# Fitting a minibinder to an ankyrin repeat protein

The target is an ankyrin repeat containing protein from Microbotryomycetes, possibly a single domain of it. The site spans several helices and loops, mixing aromatic and aliphatic side chains with many charged ones.

Target sequence: MTDRPQPSADELAAFLDCCRFGDVEQDDLGDIQRFAAHYGDEWLAKARDDRGNTALHMAGGNGHTDIVQWLLPRLPESALVAQNDALSTPLHWIALNYHLPTLQLLCPRLPLSAFEIKNQHGKTAVQEAEEACEAFVVEEADQETDKGRERVRREKCVAYVLGCMGLGVKKPTGGDESKAEEAEGEVKAEKGEEDDAVKRLTVQAEQIKLEQEAKAKQA

The binder has 69 residues in three helices and their loops, and starts as: MYEDKFKDQLDFYESQLSYLKEKIIKTGGNKKLKKYFRKDLKQFLDFLKDNGFSVKEQIEIIKKFLNIQ

Predicted starting complex, target first:
């Protein structure tokens, strides 16, 4: 008869929610730590949502660098390369969302074979990130906007992952002066027409809950 | 219309938004979950806008992911 408590489905879901939301004001990291203290570290790797996502998918994909930093020394290597139901690893999600600080925590701990893992679409994490970066075209007039800064962020992330895959490749030539210290005023390039549409979608999304709640009540 | 090249990113966002919608319904409209939903929805709209989706395409994808008529 085992004497260690087992988390319920609700407690596992709450743990994964802390990883997903990473709310500093709610002390979600503290709740993660308390969960581990109570149920044991093995659940940090075992917990999966209904799509097969692990804690590291959740915290990494959402860029919660503090939670990823705490998790990594407590996870077995198998958890670092775990595939969800779409065969995506945490690296796929972190790279797709261009979370450079999180990549810098994860990639040094990965075996080289991890960078070759393909998702359901037949693509590695860096292939997905490269393709989305190439699709993100920035016109010269937009270079000093949020769009231009986002392109740079994507390029840095792709370069970082490629560097990790290069097996002892020296750091990219950091002697170049392309260091853009943006003391920029973050001007949101908002068009009235698109802003109105986004605002309407936001209002509609808030109303969706009421309609779905009424439909679920009938079911 | 929204091409093979964004499949994994769309899967990520659909996972996030679908989960939050279902959890908001189950909890009867929890205020904190609604805040997270609005944050994730804004991030998704920014992703679509930043990757060249037209306003019409953004609305269409959102309706599909959230199962709105």
């Amino acid at each position: 008869m085992t004497d260690r408590p087992q988390p319920s489905a609700d407690e596992l879901a709450a743990f994964l929610d802390c990883c997903r939301f990473g709310d500093v004001e709610q002390d979600d990291l503290g709740d993660i730590q308390r969960f581990a203290a109570h149920y044991g570290d093995e659940w940090l790797a075992k917990a999966r949502d209904d799509r097969g996502n692990t804690a590291l998918h959740m915290a990494g994909g959402n860029g919660h660098t503090d939670i990823v930093q705490w998790l990594l020394p407590r996870l077995p290597e198998s958890a670092l390369v775990a595939q969800n139901d779409a065969l995506s690893t945490p690296l796929h999600w972190i790279a797709l969302n261009y979370h450079l600080p999180t990549l810098q925590l994860l990639c040094p701990r990965l075996p080289l074979s991890a960078f070759e893992i393909k998702n359901q679409h037949g693509k590695t994490a860096v292939q997905e990130a490269e393709e989305a970066c190439e699709a993100f075209v920035v016109e010269e007039a937009d270079q000093e906007t949020d769009k231009g800064r986002e392109r740079v962020r994507r390029e840095k992330c792709v370069a970082y992952v490629l560097g990790c895959m290069g097996l002892g490749v020296k750091k990219p030539t950091g002697g170049d002066e392309s260091k853009a210290e943006e003391a920029e005023g973050e001007v949101k390039a908002e068009k009235g027409e698109e802003d109105d549409a986004v605002k309407r979608l936001t209002v509609q999304a808030e109303q969706i809950k009421l309609e779905q709640e009424a439909k679920a009540k009938q079911a | 219309m929204y091409e093979d090249k964004f499949k994994d990113q769309l899967d990520f966002y659909e996972s996030q938004l679908s989960y939050l919608k279902e959890k908001i319904i189950k909890t009867g409209g929890n205020k904190k979950l609604k805040k997270y939903f609005r944050k994730d929805l804004k991030q998704f709209l920014d992703f679509l806008k930043d990757n060249g989706f037209s306003v019409k395409e953004q609305i269409e994808i959102i309706k599909k992911f959230l199962n709105i008529q």

All structures and effects described here come from computation, not from experiment. Each variant is made from, and compared with, the incumbent, the best design so far.

## The first two helices and their connecting loop

Problem: What does Tyr36 to Leu do to the binder's predicted affinity?

Solution: It lowers it, so the starting design stays. Tyr36, in the binder's second helix, rests against target Phe21 and hydrogen-bonds to target Asp23. Leucine has neither ring nor hydroxyl, a plausible cause, though the variant cannot be placed reliably enough to read its contacts.

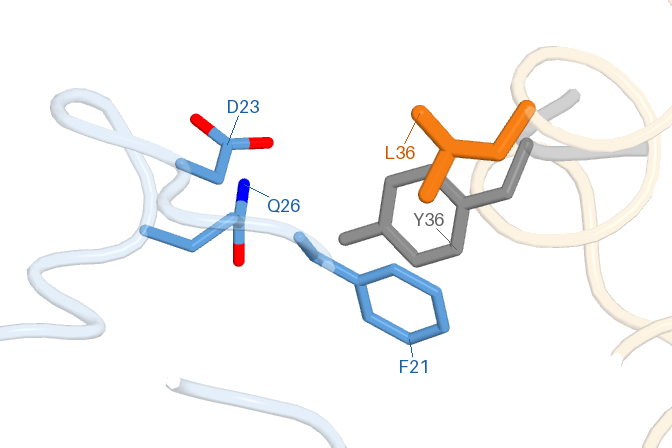
Tyr36 to Leu beside target Phe21, Asp23 and Gln26, with the old side chain gray, the new one orange and target residues blue. Throughout, dashed lines are the polar contacts of just the one model drawn; some don't hold up in repeat predictions, and the text doesn't count them.

Problem: True or false: combining Ser15 to Pro, Lys21 to Gln and Asp50 to Gly strengthens predicted binding?

Solution: False; it is essentially unchanged, and the swaps are dropped. Binder positions 15 and 21 previously only graze the target. Now Pro15 meets target Arg51, and Gln21 hydrogen-bonds to the backbone of target Ala205, but Gly50 gives up packing against target Phe136. The binder shifts, and gains may offset losses.

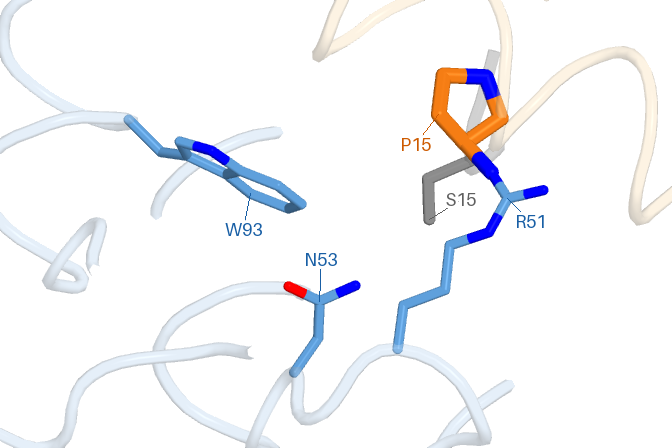
Ser15 to Pro with target Arg51, Asn53 and Trp93.

Problem: What consequence would you predict for target engagement from Phe12 to Met?

Solution: Weaker engagement is predicted, so Phe12 stays. This first-helix ring lies against target Gly61, Trp93 and Asn97. Flexible methionine probably cannot replace its broad, flat surface, although the variant's placement is uncertain.

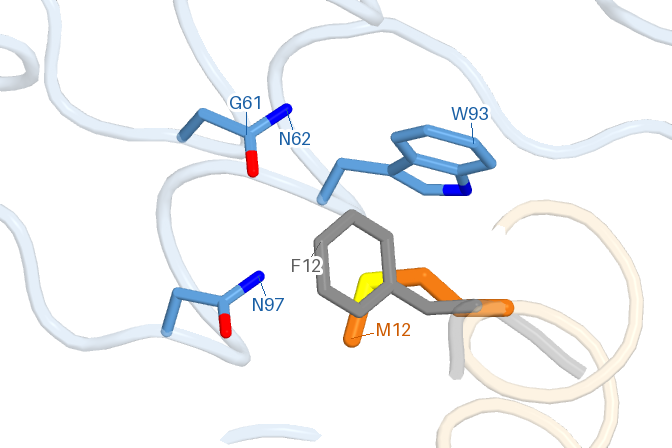
Phe12 to Met with target Gly61, Trp93 and Asn97.

Problem: Gain, loss or no change from Asp50 to Ile?

Solution: No change is predicted, and Asp50 stays. Isoleucine keeps this second-helix contact with target Phe136 and adds target Glu150. However, the binder moves and its Lys32 loses a salt bridge to target Asp23, perhaps cancelling any benefit.

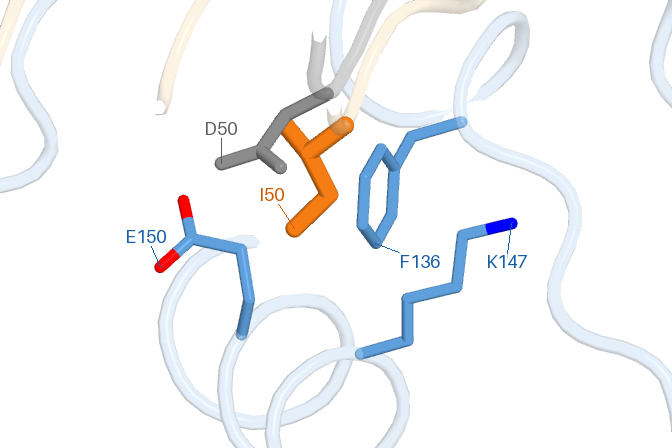
Asp50 to Ile with target Phe136, Lys147 and Glu150.

Problem: Is the Gly28 to Pro variant predicted to improve on the incumbent?

Solution: No, it is roughly equal and is set aside. Either residue in this binder loop only brushes target Glu213. Proline restricts the backbone, but that apparently matters little here.

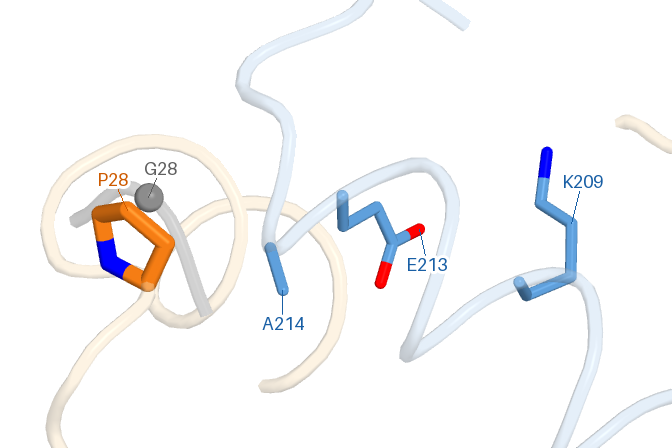
Gly28 to Pro with target Lys209, Glu213 and Ala214.

## The start of the first helix

Problem: Is Asp8 to Glu neutral as far as binding goes?

Solution: No, it is predicted to be beneficial, and Glu8 joins the incumbent. Both acids hydrogen-bond to target Ser88 and Asn119 and lie against target Leu96 and the like-charged Glu128. Elsewhere, binder Phe37 gains contact with target Lys209. The extra methylene may ease hydrogen-bond geometry, but the unchanged local contacts do not settle the cause.

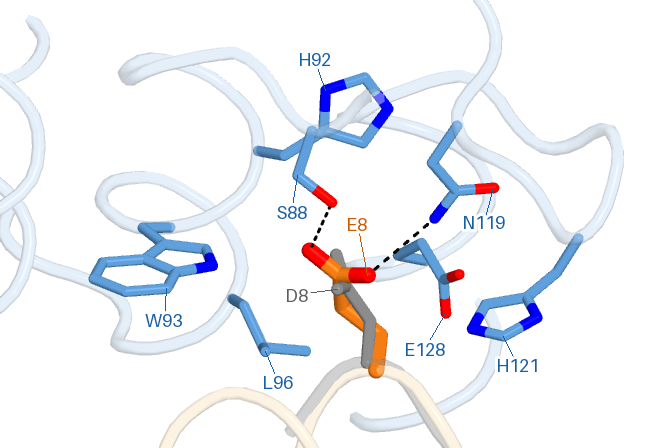
Asp8 to Glu with target Ser88, Leu96, Asn119 and Glu128.

Problem: What does Phe6 to Val do to affinity?

Solution: Nothing meaningful; predicted affinity holds steady, and the incumbent stands. Phenylalanine skims target Ala135, whereas valine sits against target Ala132. Binder Asp4, Gln9 and Asp11 gain hydrogen bonds, a reminder that extra contacts need not improve a design.

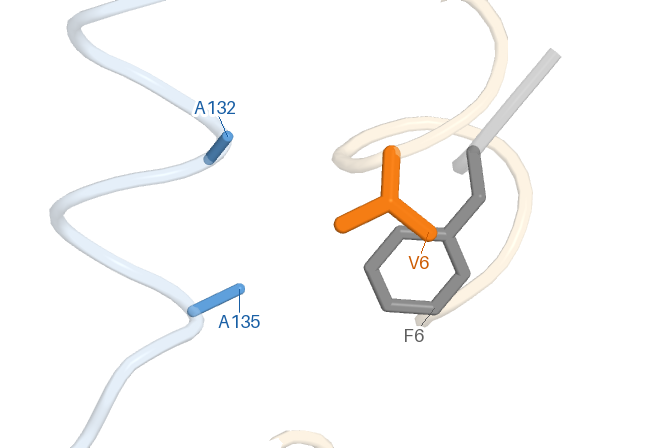
Phe6 to Val with target Ala132 and Ala135.

## The second helix and the tail

Problem: True or false: Leu33 to Tyr with Asn51 to His strengthens binding?

Solution: True, predicted binding improves, and both swaps carry forward. Tyr33 keeps leucine's contact with target Phe21 and adds a hydrogen bond to target Asp17, which loses its salt bridge to binder Lys23. His51 settles against target Ala135, which asparagine hardly reaches, and hydrogen-bonds to target Arg154. Each ring combines packing with polar bonding, so either or both could be responsible.

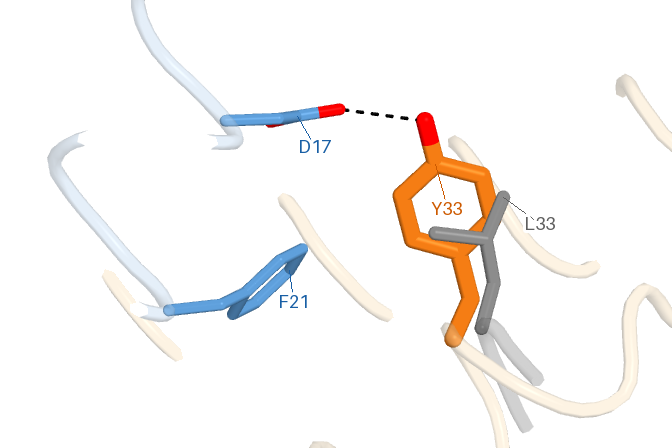
Leu33 to Tyr with target Asp17 and Phe21.

Problem: How would you expect Lys39 to Ser with Ile68 to Val to affect engagement?

Solution: Much weaker engagement is predicted, and neither is kept. Binder position 39 has no lasting target contact before or after, and both tail residues touch target Ile208. Binder Lys32 leaves target Phe21, while binder Lys23 regains its salt bridge. These contacts do not explain so large a loss.

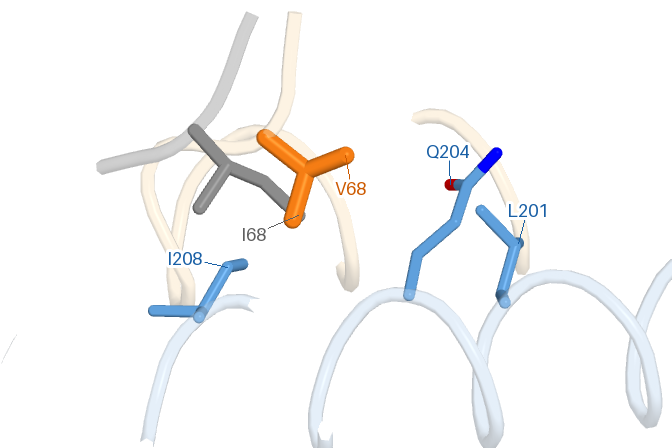
Ile68 to Val with target Leu201, Gln204 and Ile208.

Problem: Gain, loss or no change from Tyr36 to Trp?

Solution: A predicted loss, so the swap is dropped. Tryptophan lies against target Phe21 and Asp23 but lacks tyrosine's hydrogen bond to the latter. Together with the leucine result, this suggests that packing alone is insufficient here.

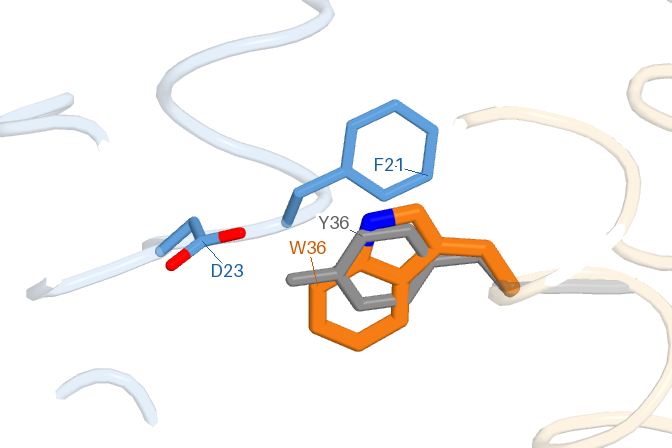
Tyr36 to Trp with target Phe21 and Asp23.

Problem: Is Lys35 to Gln predicted to be an improvement?

Solution: No, it is a step backward, and Lys35 stays. The lysine forms a salt bridge with target Asp23, whereas neutral glutamine finds no stable partner. Lost charge pairing is the likely cause, though the binder also shifts and its Lys32 leaves target Phe21.

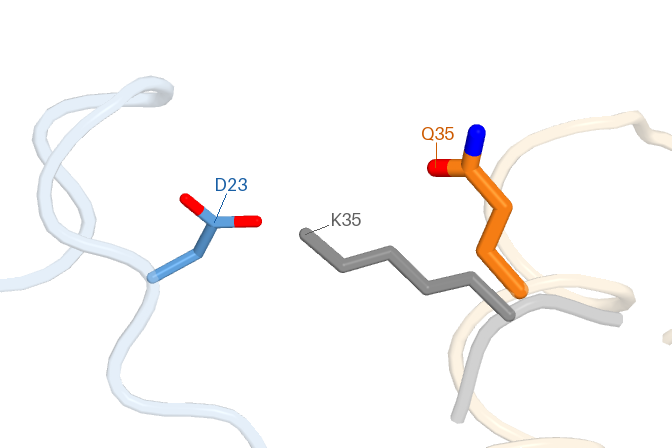
Lys35 to Gln with target Asp23.

Problem: Is Arg38 to Glu a neutral change for binding?

Solution: Yes, it is predicted to be neutral, and the incumbent stands. Reversing the charge removes a salt bridge to target Glu206 and moves the binder. That bridge seems dispensable, as pairs exposed to water often are.

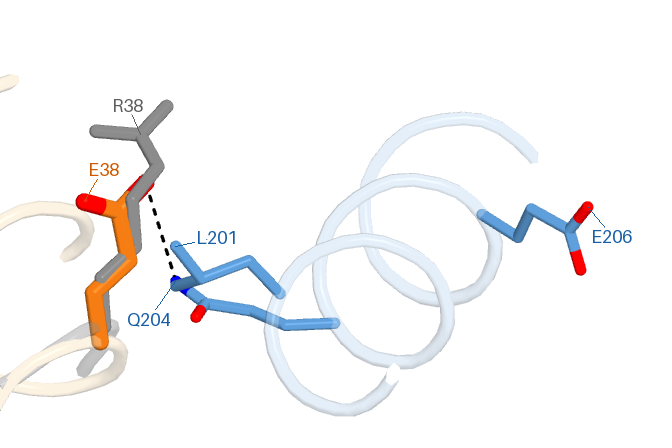
Arg38 to Glu with target Leu201, Gln204 and Glu206.

Problem: What does Lys32 to Arg do to predicted affinity?

Solution: It raises it, and Arg32 joins the incumbent. Both side chains lean on target Phe21 and form a salt bridge with target Asp28, although the binder repositions. Arginine's flat, charged end may better suit a ring beside an acid, but the partners alone do not explain the gain.

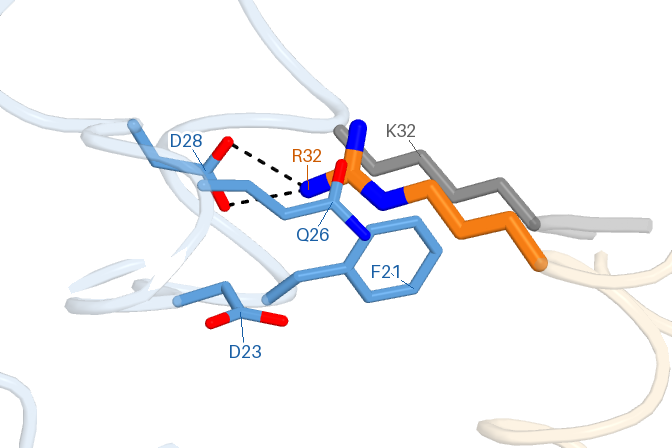
Lys32 to Arg with target Phe21, Asp23, Gln26 and Asp28.

## Across the three helices

Problem: True or false: combining Phe6 to Val, Ser15 to Asp and Tyr36 to His strengthens binding?

Solution: True, modelled binding improves, and all three carry forward. Asp15 keeps serine's hydrogen bond to target Asn53, adds a salt bridge to target Arg51 and meets target Trp93, despite the nearby negative charge of target Asp49. His36 preserves both the packing against target Phe21 and the hydrogen bond to target Asp23. Val6 trades target Ala135 for Ala132, and the binder shifts. The new salt bridge is a tempting explanation, but no variant isolates it.

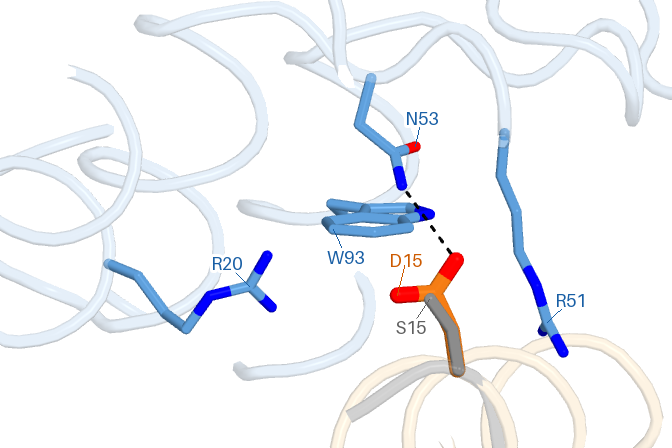
Ser15 to Asp with target Arg20, Arg51, Asn53 and Trp93.

Problem: What would you predict for engagement after Asp4 to Glu with Ile25 to Glu?

Solution: No real change is expected, and neither is kept. At one end of the binder's first helix, position 4 loses a backbone hydrogen bond to target Lys123. At the other, Glu25 reaches target Gln212, where isoleucine has no regular partner. The effects may balance.

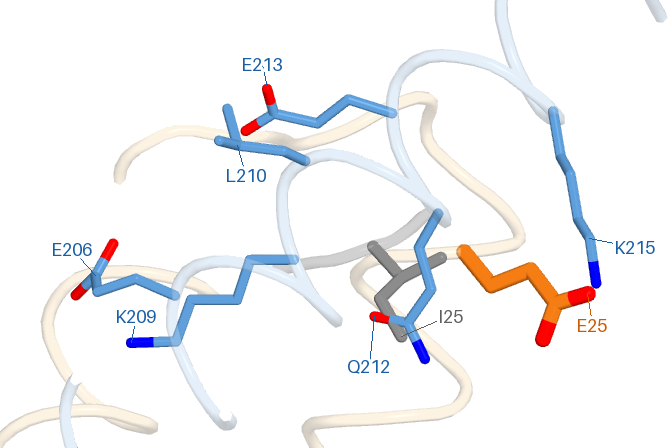
Ile25 to Glu with target Lys209, Gln212 and Glu213.

Problem: Gain, loss or no change from Phe12 to His, Leu20 to Phe and Leu66 to Arg together?

Solution: A large predicted loss, so all are dropped. The smaller, more polar His12 retains target Trp93 but loses target Gly61 and Asn97. Phe20 keeps target Phe21 and adds target Arg20, while third-helix Arg66 loses a glancing contact with target Ala205. The methionine result makes position 12 a suspect, without clearing the other swaps.

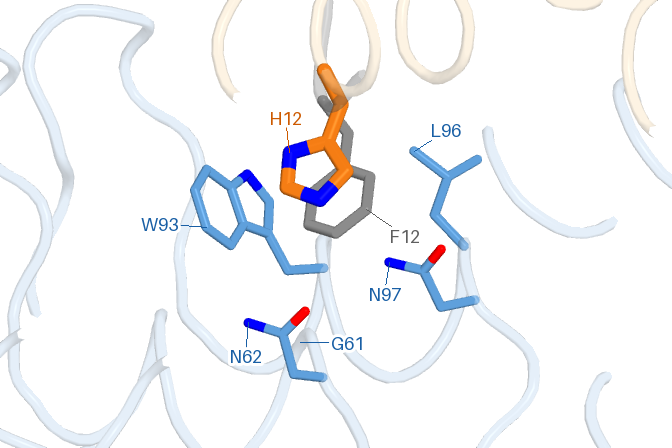
Phe12 to His with target Gly61, Trp93 and Asn97.

Problem: Is a variant with Lys5 to Arg, Phe12 to Leu and Ile68 to Val predicted to improve on the incumbent?

Solution: No, it is a long step backward and is discarded. Arg5 still touches target Glu131 and Ala135 but lacks lysine's salt bridge to target Glu134. Leu12 holds only target Trp93, and Val68 loses a faint contact with target Leu201. Replacing Phe12 and shortening Ile68 both feature in earlier losses, so the blame cannot be divided.

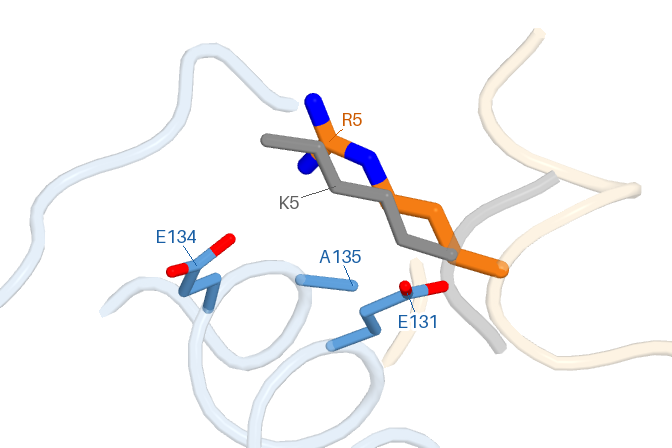
Lys5 to Arg with target Glu131, Glu134 and Ala135.

Problem: Is Val55 to Lys neutral for binding?

Solution: Yes, it is computed to be neutral, and Val55 stays. This third-helix valine scarcely reaches target Glu194. Lysine could in principle pair with that acid, but the binder shifts and no lasting contact forms.

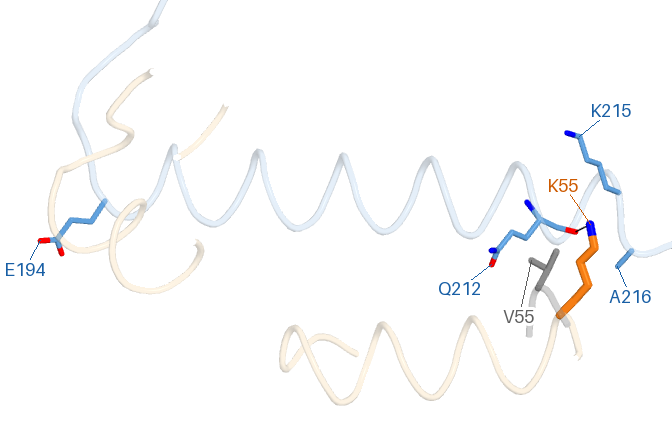
Val55 to Lys with target Glu194, Gln212 and Lys215.

## The whole interface

The best design combines Phe6 to Val, Asp8 to Glu, Ser15 to Asp, Lys32 to Arg, Leu33 to Tyr, Tyr36 to His and Asn51 to His. It is predicted to be far better than the start, with a confidently modelled interface.

Final sequence: MYEDKVKEQLDFYEDQLSYLKEKIIKTGGNKRYKKHFRKDLKQFLDFLKDHGFSVKEQIEIIKKFLNIQ

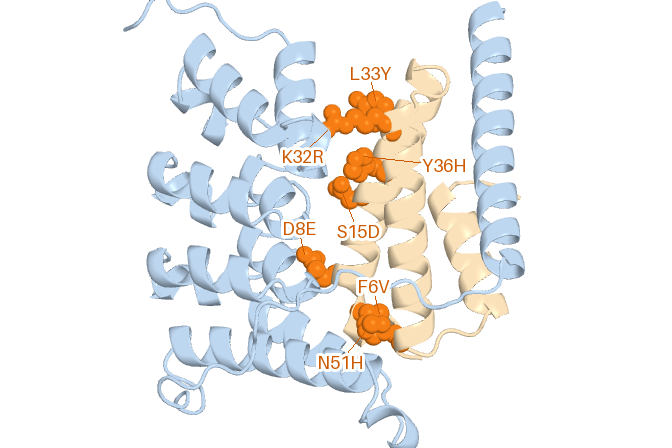
The final complex, with the target pale blue, the binder pale orange and side chains that differ from the start as orange spheres.

On the binder's first helix, the predictions favor phenylalanine at 12, spanning target Gly61, Trp93 and Asn97, and glutamate at 8, bonding to target Ser88 and Asn119. On the second, they favor arginine at 32 and lysine at 35 near target Asp28 and Asp23. Position 36 appears to need a ring that both touches target Phe21 and hydrogen-bonds to target Asp23, as tyrosine and histidine do.

Binder Asp15, Tyr33 and His51, which pair with target Arg51, Asp17 and Arg154 respectively, are favored too, though only as parts of combined swaps. The single swaps at binder positions 6, 28, 38, 50 and 55 matter little. The predictions argue against replacing binder Phe12, neutralizing Lys35 or losing the hydrogen bond at 36, and, with less certainty about the cause, against shortening Ile68 or replacing Lys39.